Client: The target is a flavin reductase of the RutF family, an NADH-FMN oxidoreductase from Actinomycetes, and the binder is a nanobody. Which surface does the nanobody cover? Here are the two starting chains, each numbered sequentially from its first residue.
Target: MDEFEDPKTLRRVFGTFATGVTVVTVGGSAPHGMTANSFTSVSLDPPLVLVCVGRDASMHGHLTKTGAFGVSVLAADQEDVARHFASRWRPAGHAQFDAVDWVPGTRIDAPLIGGALARFECTLWRTYDGGDHTIFLGRLLATDGPAGRNALLFLNGTFHALEHSGLSA
Starting nanobody: QVQLVESGGGLVQPGGSLRLSCAASGFSIDDYGMYWVRQAPGKGPEWLSHMSIDGGTIKYTDSVKGRFTISRDNAKNTLYLQMNSLKPDDTAVYYCVALYFYHEAFLYWGQGTQVTVSS

In silico complex, binder last:
Amino acid sequence: MDEFEDPKTLRRVFGTFATGVTVVTVGGSAPHGMTANSFTSVSLDPPLVLVCVGRDASMHGHLTKTGAFGVSVLAADQEDVARHFASRWRPAGHAQFDAVDWVPGTRIDAPLIGGALARFECTLWRTYDGGDHTIFLGRLLATDGPAGRNALLFLNGTFHALEHSGLSA
Amino acid sequence: QVQLVESGGGLVQPGGSLRLSCAASGFSIDDYGMYWVRQAPGKGPEWLSHMSIDGGTIKYTDSVKGRFTISRDNAKNTLYLQMNSLKPDDTAVYYCVALYFYHEAFLYWGQGTQVTVSS
């Protein structure tokens, strides 16, 4: 019997670990973006990052298909961008980016979010089983930043703007 | 299945009050960040108010601050928006929105309830 039968309790404990907020992007004929906070740096040599993506998320299939992805680290004033790429109502394909400031990648065919603190361009390095998620390791091809802007944070189920409100209400 | 159902909308005169309810099923509202959002005809969505998972952080946009109050009843799994001193500019469809964010973020929207402020 699994003593962790209530995922709510576990997610609440996990949520005490403050994170930045990113948008993970793929390009191609049907570009797609997804707001995520599962981003972590992994290695300097080789230069690796990871993102964890749910097996049921649309991005899961996109990452497997393209083998390349971008990561844009959102600034404190980009909560609206974070909400856009979390919305189930966002349009599919190129139209998804029509209302968003973005630039094309220099090394990969993926849109990168304009105004972000940092942007990463990755090729898929390896994947690992993460239970209900897959761990996608990316090898960095290019990076842009830091832009000298304050970070958008996520802590205890809430977005925070570091510069003016910090971690307290 | 995650479901949000808004109620309590209707026609009200300027200066009047309404209380909106958002009944949640398939999840506990104290486990999600909760929002009230409105969309007037021909306009983009306006994010009015936010309540954190512990209820300790509450935010309002300037256009409703002092007039609208977000609250919840965890036992009934229901979010509320008390709207006072209503103006014609408050006319919109009002939505309850829940943010699920575990590695990736998803917004769950209700069907909306119409509020019309008119004499």
């Amino acid at each position: 019997m699994d003593e962790f039968e209530d995922p709510k309790t576990l997610r609440r404990v996990f949520g005490t670990f403050a994170t930045g907020v990113t948008v993970v992007t793929v390009g191609g004929s049907a570009p797609h973006g997804m707001t995520a906070n599962s981003f972590t740096s992994v290695s300097l040599d080789p230069p690796l990052v990871l993102v964890c993506v749910g097996r049921d998320a649309s991005m899961h299939g996109h990452l497997t298909k393209t083998g390349a992805f971008g990561v844009s680290v959102l600034a404190a004033d980009q909560e609206d961008v974070a909400r856009h790429f979390a919305s189930r109502w966002r349009p599919a394909g190129h139209a998804q980016f029509d209302a968003v400031d973005w630039v094309p990648g220099t090394r990969i065919d993926a849109p990168l979010i304009g105004g972000a603190l940092a942007r990463f361009e990755c090729t898929l390095w390896r994947t690992y089983d993460g239970g209900d998620h897959t761990i996608f390791l990316g090898r960095l091809l290019a990076t842009d930043g830091p832009a000298g802007r304050n970070a958008l944070l996520f802590l205890n189920g809430t977005f925070h703007a570091l510069e003016h409100s910090g971690l307290s209400a | 299945q995650v479901q949000l159902v808004e109620s309590g909308g209707g026609l009200v005169q300027p200066g009047g009050s309404l209380r909106l309810s958002c009944a949640a099923s398939g999840f506990s509202i104290d486990d999600y960040g909760m929002y009230w959002v409105r969309q007037a005809p021909g306009k983009g969505p306006e994010w009015l108010s936010h309540m954190s998972i512990d209820g300790g952080t509450i935010k309002y946009t300037d256009s409703v601050k002092g007039r609208f109050t977000i609250s919840r009843d965890n036992a009934k799994n229901t979010l509320y928006l008390q709207m006072n001193s209503l103006k014609p500019d408050d006319t919109a469809v009002y939505y309850c929105v829940a943010l699920y964010f575990y590695h990736e973020a998803f917004l769950y929207w209700g069907q909306g309830t119409q509020v019309t402020v008119s004499s």

Consultant: It covers a mixed surface. One side is basic, with the target's Lys8, Arg11 and Arg12 facing the nanobody's CDR1 acids, Asp30 and Asp31. The middle is greasier: CDR3 residue Phe101 sits among the target's Val21, Ala36, Phe154 and Phe159. Beyond it, CDR3 residue Glu104 reaches the target's Gly54 and His133, and Leu107 rests against Arg83 and Ala86. All of this, structures and binding effects alike, is computed and not measured at the bench.

Client: Take the first variant: glutamate in place of Asp30 in CDR1, with threonine in place of His103 and tryptophan in place of Glu104 in CDR3. How does it fare?

Consultant: The calculation disfavors it, so the starting design remains the running best. Glu104 touches the target's Met34 and hydrogen-bonds to His133 and the backbone of Gly54. Trp104 keeps Met34 and reaches Ala57, but loses both hydrogen bonds, probably because it has no carboxylate. Thr103 keeps the backbone pairing with Asn37 and loses contact with Cys52; Glu30 keeps its backbone hydrogen bond to Arg12.

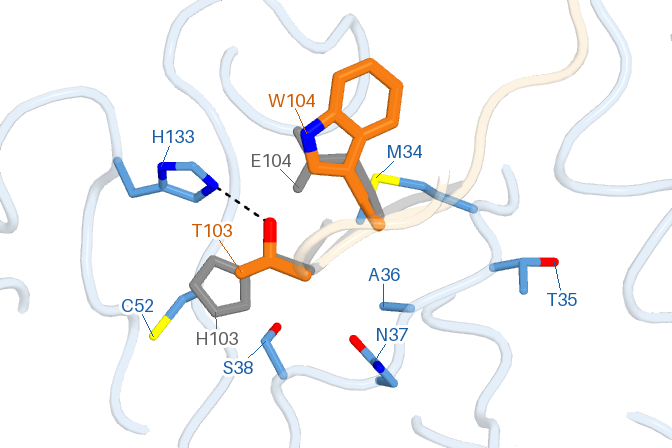
Threonine in place of His103 and tryptophan in place of Glu104, near the target's Met34, Asn37 and His133; old side chains are gray, new ones orange and target residues blue. Each close-up shows one of several predicted models, with close polar atoms joined by dashes; the text goes by what most predictions agree on, which may be fewer bonds.

Client: And threonine in place of Ser28 in CDR1, with tyrosine for Phe101, lysine for His103 and tryptophan for Leu107, all in CDR3?

Consultant: The predicted effect is strongly negative, and the running best stands. The model finds no reliable placement for this variant, so there are no new contacts to compare. At stake are Phe101's hydrophobic site, His103's contacts with the target's Asn37, Ser38, Cys52 and His133, and Leu107's hold on Arg83, Ala86 and Ser87. Ser28 contributes little. The contacts can't say which replacement does the harm.

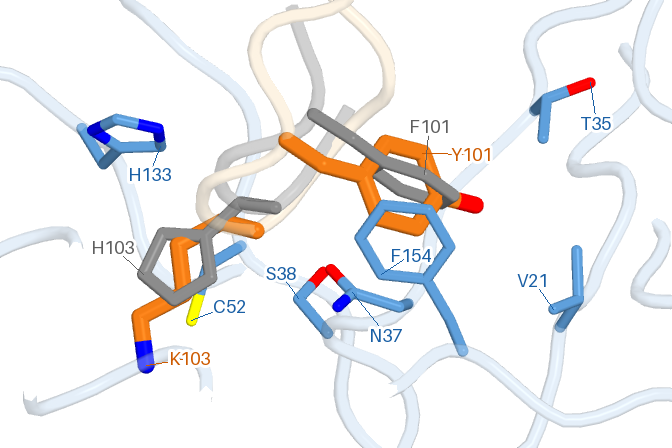
Tyrosine in place of Phe101 and lysine in place of His103, with the target's Val21, Asn37, His133 and Phe154.

Client: Next, proline in place of Asp31 and histidine in place of Tyr35 in CDR1, plus leucine for Phe101 and aspartate for Glu104 in CDR3.

Consultant: The modelled interaction gets much weaker, and nothing is carried forward. Pro31 still touches the target's Lys8 and Arg11 but loses the salt bridge with Arg11, as expected of an uncharged side chain. Leu101 gives up Val21, Ala36 and Phe159, while Asp104 preserves every contact of Glu104. Position 35 has only faint contacts either way. Elsewhere, Leu107 loses Arg83 and its backbone pairing with Ala86.

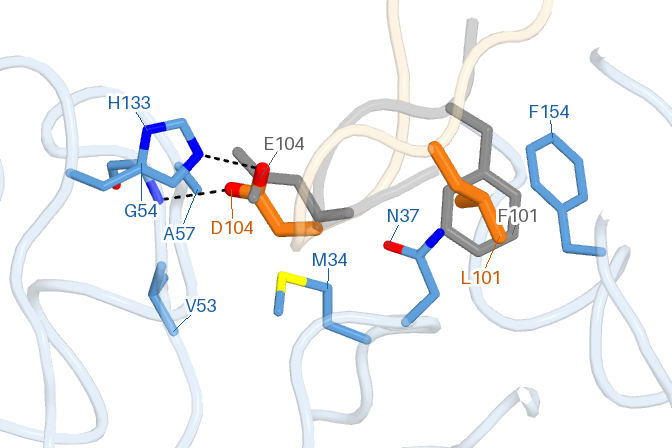
Aspartate in place of Glu104 and leucine in place of Phe101, with the target's Met34, Gly54, His133 and Phe154.

Client: Now asparagine in place of Ser28 in CDR1, tyrosine in place of His50 in CDR2 and arginine in place of Phe106 in CDR3.

Consultant: This one is favored by the calculation, and all three replacements enter the running best. Tyr50 keeps His50's packing on the target's Thr158 and adds a hydrogen bond to the backbone of Gly157. Phe106 had only brushed Ala57 and Ala86; Arg106 forms a salt bridge with Asp56, a natural match of opposite charges. Asn28 has no steady contact. The gain belongs to the set, since no replacement is tested alone.

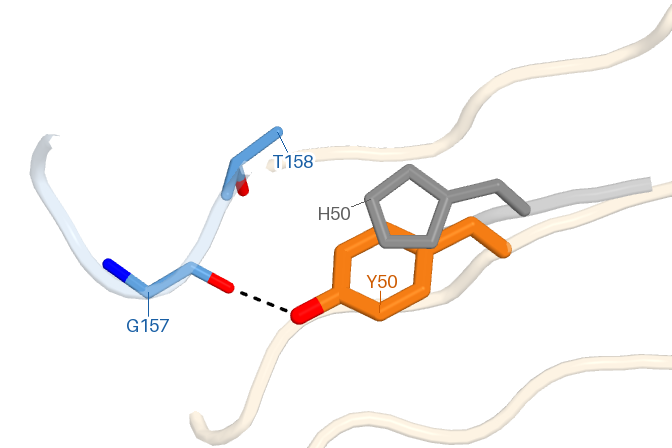
Tyrosine in place of His50, beside the target's Gly157 and Thr158.

Client: Starting from that design, what about alanine for Asp54 in CDR2, with phenylalanine for Tyr100, glycine for Arg106 and valine for Tyr108 in CDR3?

Consultant: Strongly disfavored, so the running best is unchanged. Three contacts disappear: Tyr100 on the target's Arg11, Arg106's salt bridge with Asp56, and Tyr108 on Arg88. Glycine has no side chain to carry a charge, which may explain part of the loss. Residue 54 touches nothing steadily before or after.

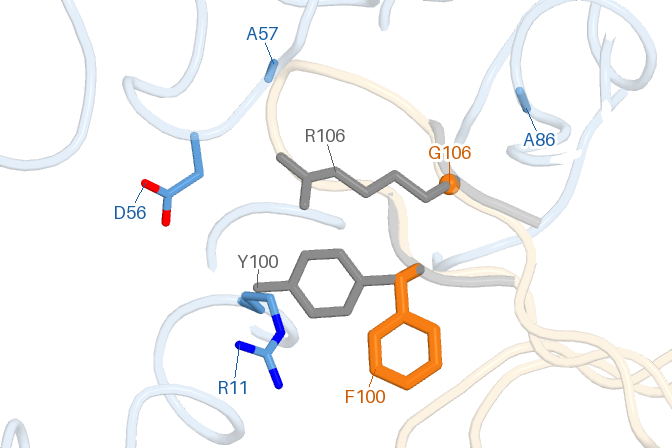
Glycine in place of Arg106 and phenylalanine in place of Tyr100, with the target's Arg11, Asp56 and Ala86.

Client: Then histidine for Tyr50 in CDR2, and in CDR3 phenylalanine for Tyr100, serine for Glu104 and phenylalanine for Arg106?

Consultant: The predicted effect is negative, and the variant is set aside. His50 still packs on the target's Thr158 but loses the hydrogen bond to Gly157, and Phe100 lets go of Arg11. Ser104 retains only Met34; it is probably too short to replace glutamate's reach to Gly54 and His133. Phe106 exchanges the salt bridge with Asp56 for packing on Arg88.

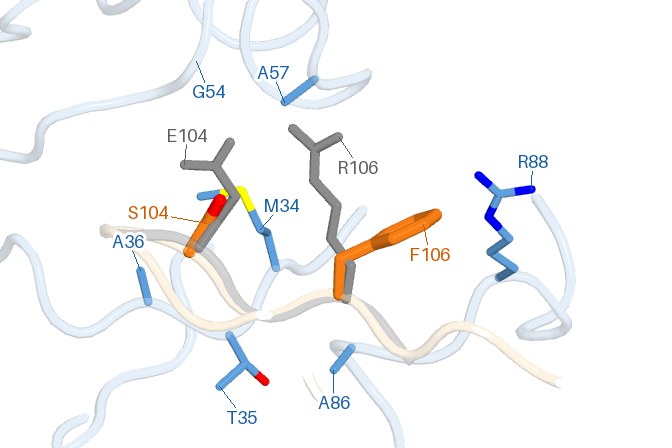
Serine in place of Glu104 and phenylalanine in place of Arg106, with the target's Met34, Gly54, Ala86 and Arg88.

Client: How about asparagine for Asp30 in CDR1, with leucine for Tyr100, tryptophan for Phe101 and isoleucine for Leu107 in CDR3?

Consultant: Here the modelled interaction weakens greatly, leaving the running best in place. Asn30 loses both the salt bridge with the target's Lys8 and the backbone hydrogen bond to Arg12; the lost charge is a plausible factor. Leu100 stays on Arg11, and Ile107 keeps Arg83 and Ala86 but not Ser87. Trp101 actually gains contacts, with Val21 and Asn37, so contact count alone doesn't account for the result.

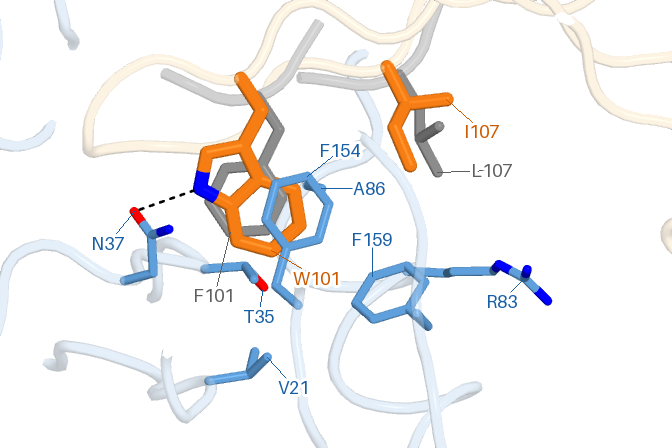
Tryptophan in place of Phe101 and isoleucine in place of Leu107, with the target's Val21, Asn37, Arg83 and Phe159.

Client: And histidine for Tyr50 in CDR2, joined by methionine for Leu99, glutamate for Tyr100 and proline for Glu104 in CDR3?

Consultant: The calculation disfavors it strongly, and again the model can't settle on a placement. The running best holds. Its Tyr50 contacts with the target's Gly157 and Thr158, Leu99's packing on Phe154 and Phe159, and Glu104's hydrogen bonds are all in question. Proline can't supply glutamate's carboxylate, which may matter, but four simultaneous replacements hide the cause.

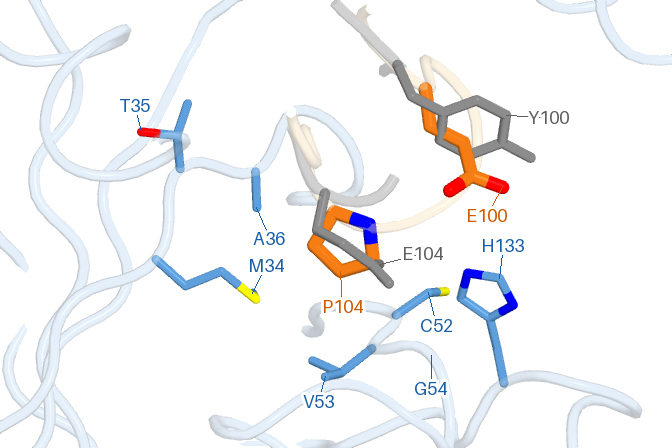
Proline in place of Glu104 and glutamate in place of Tyr100, with the target's Met34, Gly54 and His133.

Client: What of histidine for Tyr50, aspartate for Glu104 and phenylalanine for Arg106?

Consultant: A strongly negative predicted effect, so none of these is kept. Asp104 holds on to the target's Met34, Gly54 and His133, so the visible losses lie elsewhere. His50 drops the hydrogen bond to Gly157, and Phe106, being uncharged, can't form the salt bridge with Asp56; it only grazes Ala86 and Arg88.

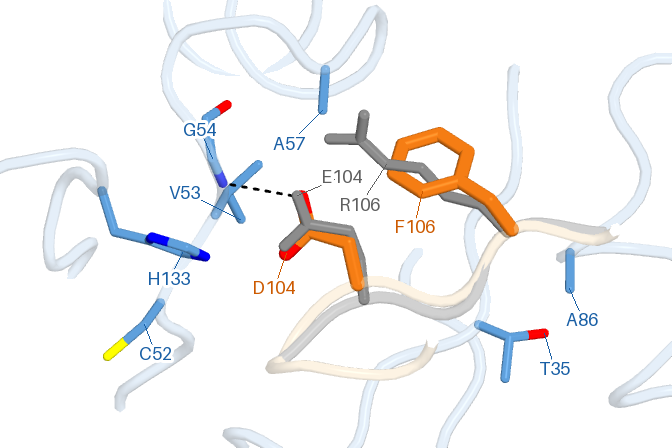
Aspartate in place of Glu104 and phenylalanine in place of Arg106, with the target's Gly54, Ala57, Ala86 and His133.

Client: Consider phenylalanine for Tyr35 in CDR1, with lysine for Tyr100 and isoleucine for Phe101 in CDR3.

Consultant: The prediction is essentially level, and the running best is retained. Ile101 keeps the target's Asn37, Phe154 and Phe159 while losing Thr35 and Ala36; it is still hydrophobic, which may be why the set is tolerated. Lys100 packs on Arg11 despite the like charge. Phe35 gives up only faint contacts.

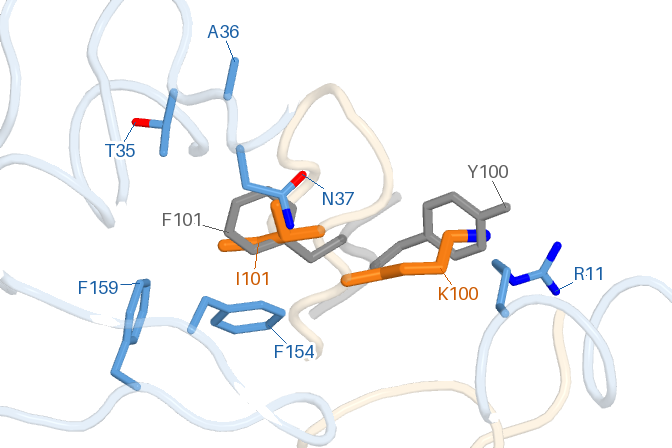
Isoleucine in place of Phe101 and lysine in place of Tyr100, with the target's Arg11, Ala36, Phe154 and Phe159.

Client: Next, histidine for Tyr32 in CDR1, arginine for Ile53 in CDR2, and glutamate for Tyr100 and phenylalanine for Tyr102 in CDR3.

Consultant: The modelled interaction gets stronger, and all four replacements join the running best. Phe102 keeps Tyr102's packing on the target's Arg11, Phe14 and His133, so the aromatic ring seems to be what counts there. Arg53 packs on Arg12 even though the charges are alike. Glu100 loses Tyr100's contact with Arg11, and His32 touches nothing steadily. Nearby, Asp31 adds a salt bridge with Arg12. The contacts don't show which replacement helps most.

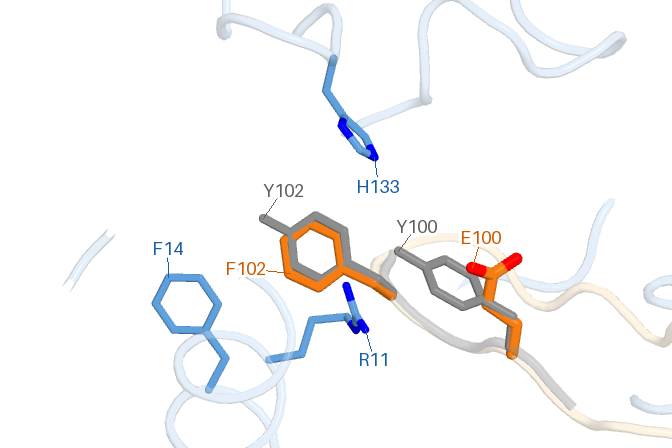
Phenylalanine in place of Tyr102 and glutamate in place of Tyr100, with the target's Arg11, Phe14 and His133.

Client: On that new background, serine for Glu104, histidine for Ala105 and glutamine for Arg106, all in CDR3?

Consultant: Strongly disfavored; the running best does not move. Ser104 is left with the target's Met34 alone, and Gln106 loses the salt bridge with Asp56. His105 keeps its backbone pairing with Thr35 and spreads over Ala36, Asn37, Phe154 and Phe159, while Phe101 loses Thr35, Ala36 and Asn37. The larger histidine may be crowding Phe101 out.

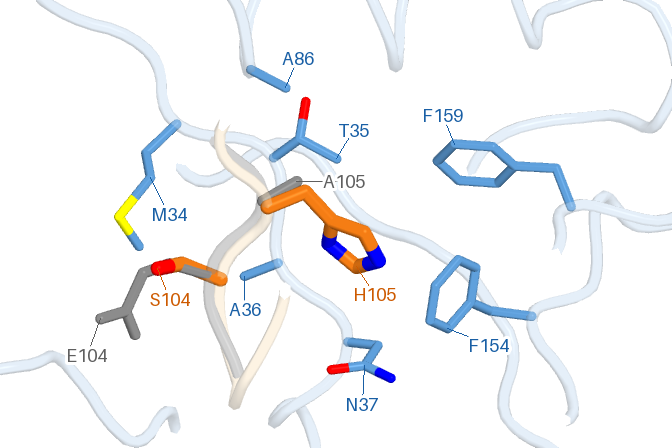
Serine in place of Glu104 and histidine in place of Ala105, with the target's Met34, Ala36, Asn37 and Phe154.

Client: And phenylalanine for Tyr35, asparagine for Ser52 in CDR2 and valine for Phe101?

Consultant: The predicted effect is negative, and the running best survives intact. Val101 touches only the target's Phe154, where Phe101 also reaches Thr35, Ala36, Asn37 and Phe159; the smaller side chain probably fills the site less well. Phe35 still packs on Arg83, and residue 52 grazes Thr158 as before.

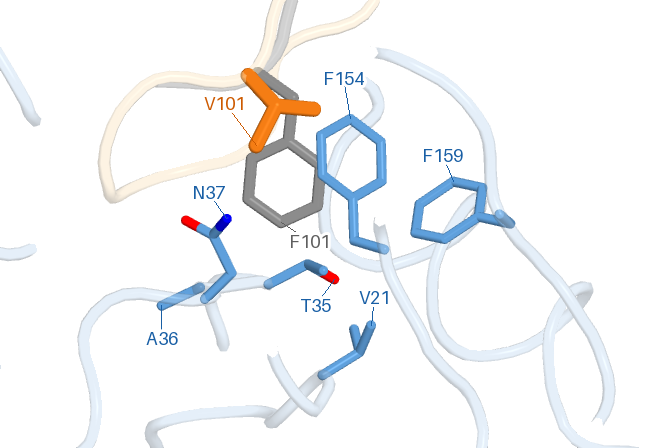
Valine in place of Phe101, with the target's Thr35, Ala36, Phe154 and Phe159.

Client: Try threonine for Ser52, leucine for Phe101, leucine for Glu104 and phenylalanine for Tyr108.

Consultant: The modelled interaction is much weaker, so this variant goes no further. The whole nanobody shifts on the target. Leu104 settles on Val21, Thr35, Asn37, Phe154 and Phe159, largely Phe101's old site, and Leu101 moves to Arg11, Arg12, Asn156 and Gly157. A hydrophobic residue at 104 may favor that greasy site over glutamate's polar one. Phe108 loses Arg88, Asp30 loses Lys8 and Arg12, and Thr52 changes little.

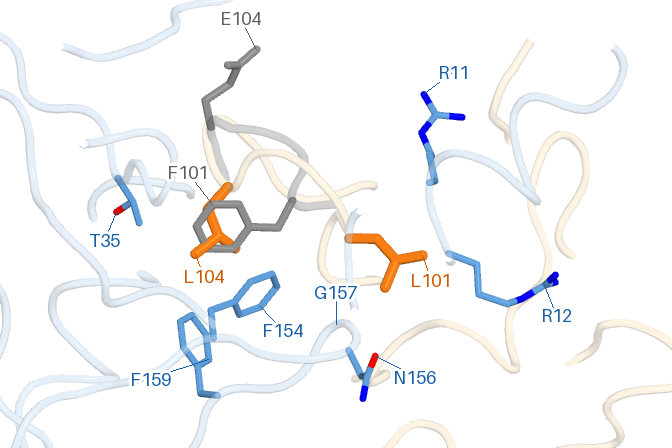
Leucine in place of Glu104 and leucine in place of Phe101, with the target's Arg12, Thr35, Phe154 and Gly157.

Client: What about leucine for Tyr35, histidine for Arg106, tyrosine for Leu107 and glutamine for Tyr108?

Consultant: Strongly negative by prediction, with the running best untouched. Leu35 loses the target's Arg83, His106 loses the salt bridge with Asp56, and Gln108 barely meets Arg88. Tyr107 keeps Arg83 and Ala86 but not Ser87 or the backbone pairing with Ala86; its bulk may disturb the fit. The CDR1 salt bridges with Lys8 and Arg11 vanish too.

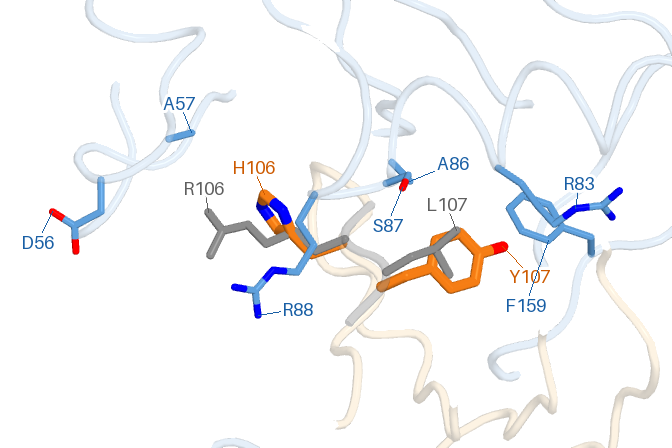
Tyrosine in place of Leu107 and histidine in place of Arg106, with the target's Asp56, Arg83, Ala86 and Arg88.

Client: Then glutamine for Phe101, leucine for His103 and aspartate for Leu107?

Consultant: The calculation strongly disfavors this set and yields no dependable placement, so the running best stays. Polar glutamine looks ill-suited to the site Phe101 fills between the target's Phe154 and Phe159. Still, His103 and Leu107 change at the same time, and their shares can't be separated.

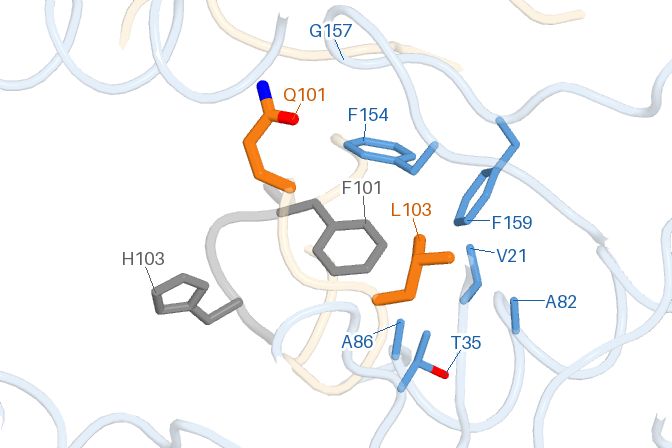
Leucine in place of His103 and glutamine in place of Phe101, with the variant laid onto the earlier design's pose near the target's Val21, Ala86, Phe154 and Phe159.

Client: And isoleucine for Asp31, phenylalanine for His103 and glycine for Glu104?

Consultant: The modelled interaction becomes much weaker, and no replacement is adopted. Ile31 still touches the target's Lys8 and Arg12 but, without a charge, forgoes the salt bridges with Arg11 and Arg12. Gly104 loses Met34, Gly54 and His133. Phe103 keeps all of His103's contacts, so the visible losses lie at the other two positions.

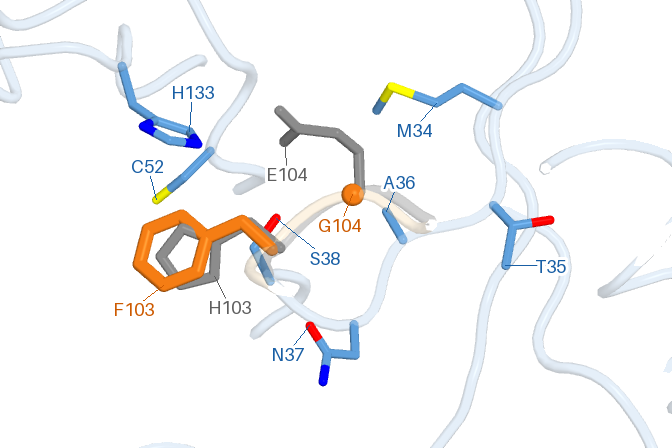
Phenylalanine in place of His103 and glycine in place of Glu104, with the target's Met34, Asn37, Cys52 and His133.

Client: Which design is the overall best, and what does this target want from a binder?

Consultant: The best is the running best formed when His32, Arg53, Glu100 and Phe102 joined Asn28, Tyr50 and Arg106. It is predicted to bind far better than the start.
Final nanobody: QVQLVESGGGLVQPGGSLRLSCAASGFNIDDHGMYWVRQAPGKGPEWLSYMSRDGGTIKYTDSVKGRFTISRDNAKNTLYLQMNSLKPDDTAVYYCVALEFFHEARLYWGQGTQVTVSS

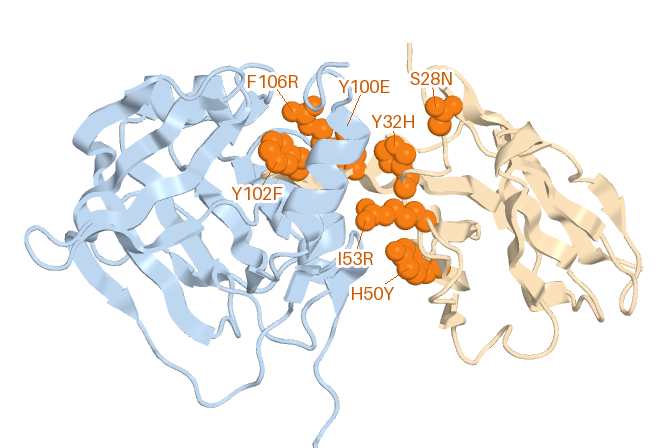
The whole final complex, with the target in pale blue, the nanobody in pale orange and the side chains that differ from the start as orange spheres.

Client: And the lessons, position by position?

Consultant: They are what the predictions favor, and they stay tentative because replacements always came in groups. In CDR1, keep acids at 30 and 31 to face the target's Lys8, Arg11 and Arg12; the neutral residues tried there came in disfavored variants. At 50, tyrosine is preferred to histidine, for Gly157 and Thr158. At 101, keep a large hydrophobic side chain, ideally phenylalanine, against Phe154 and Phe159; isoleucine was tolerated once, while a polar residue looks risky. At 102, an aromatic ring suits Arg11, Phe14 and His133. At 104, keep glutamate for Gly54 and His133: every substitute came in a disfavored variant, even aspartate, which kept the contacts. At 106, arginine pairs with Asp56, and every variant that removed it was disfavored. Leucine at 107 and tyrosine at 108 are best left alone, beside Ala86 and Arg88. Position 100 is more forgiving, accepting glutamate in the best design and lysine in a level one. Above all, avoid giving up the charged pairs at the edges or the greasy contact at the center.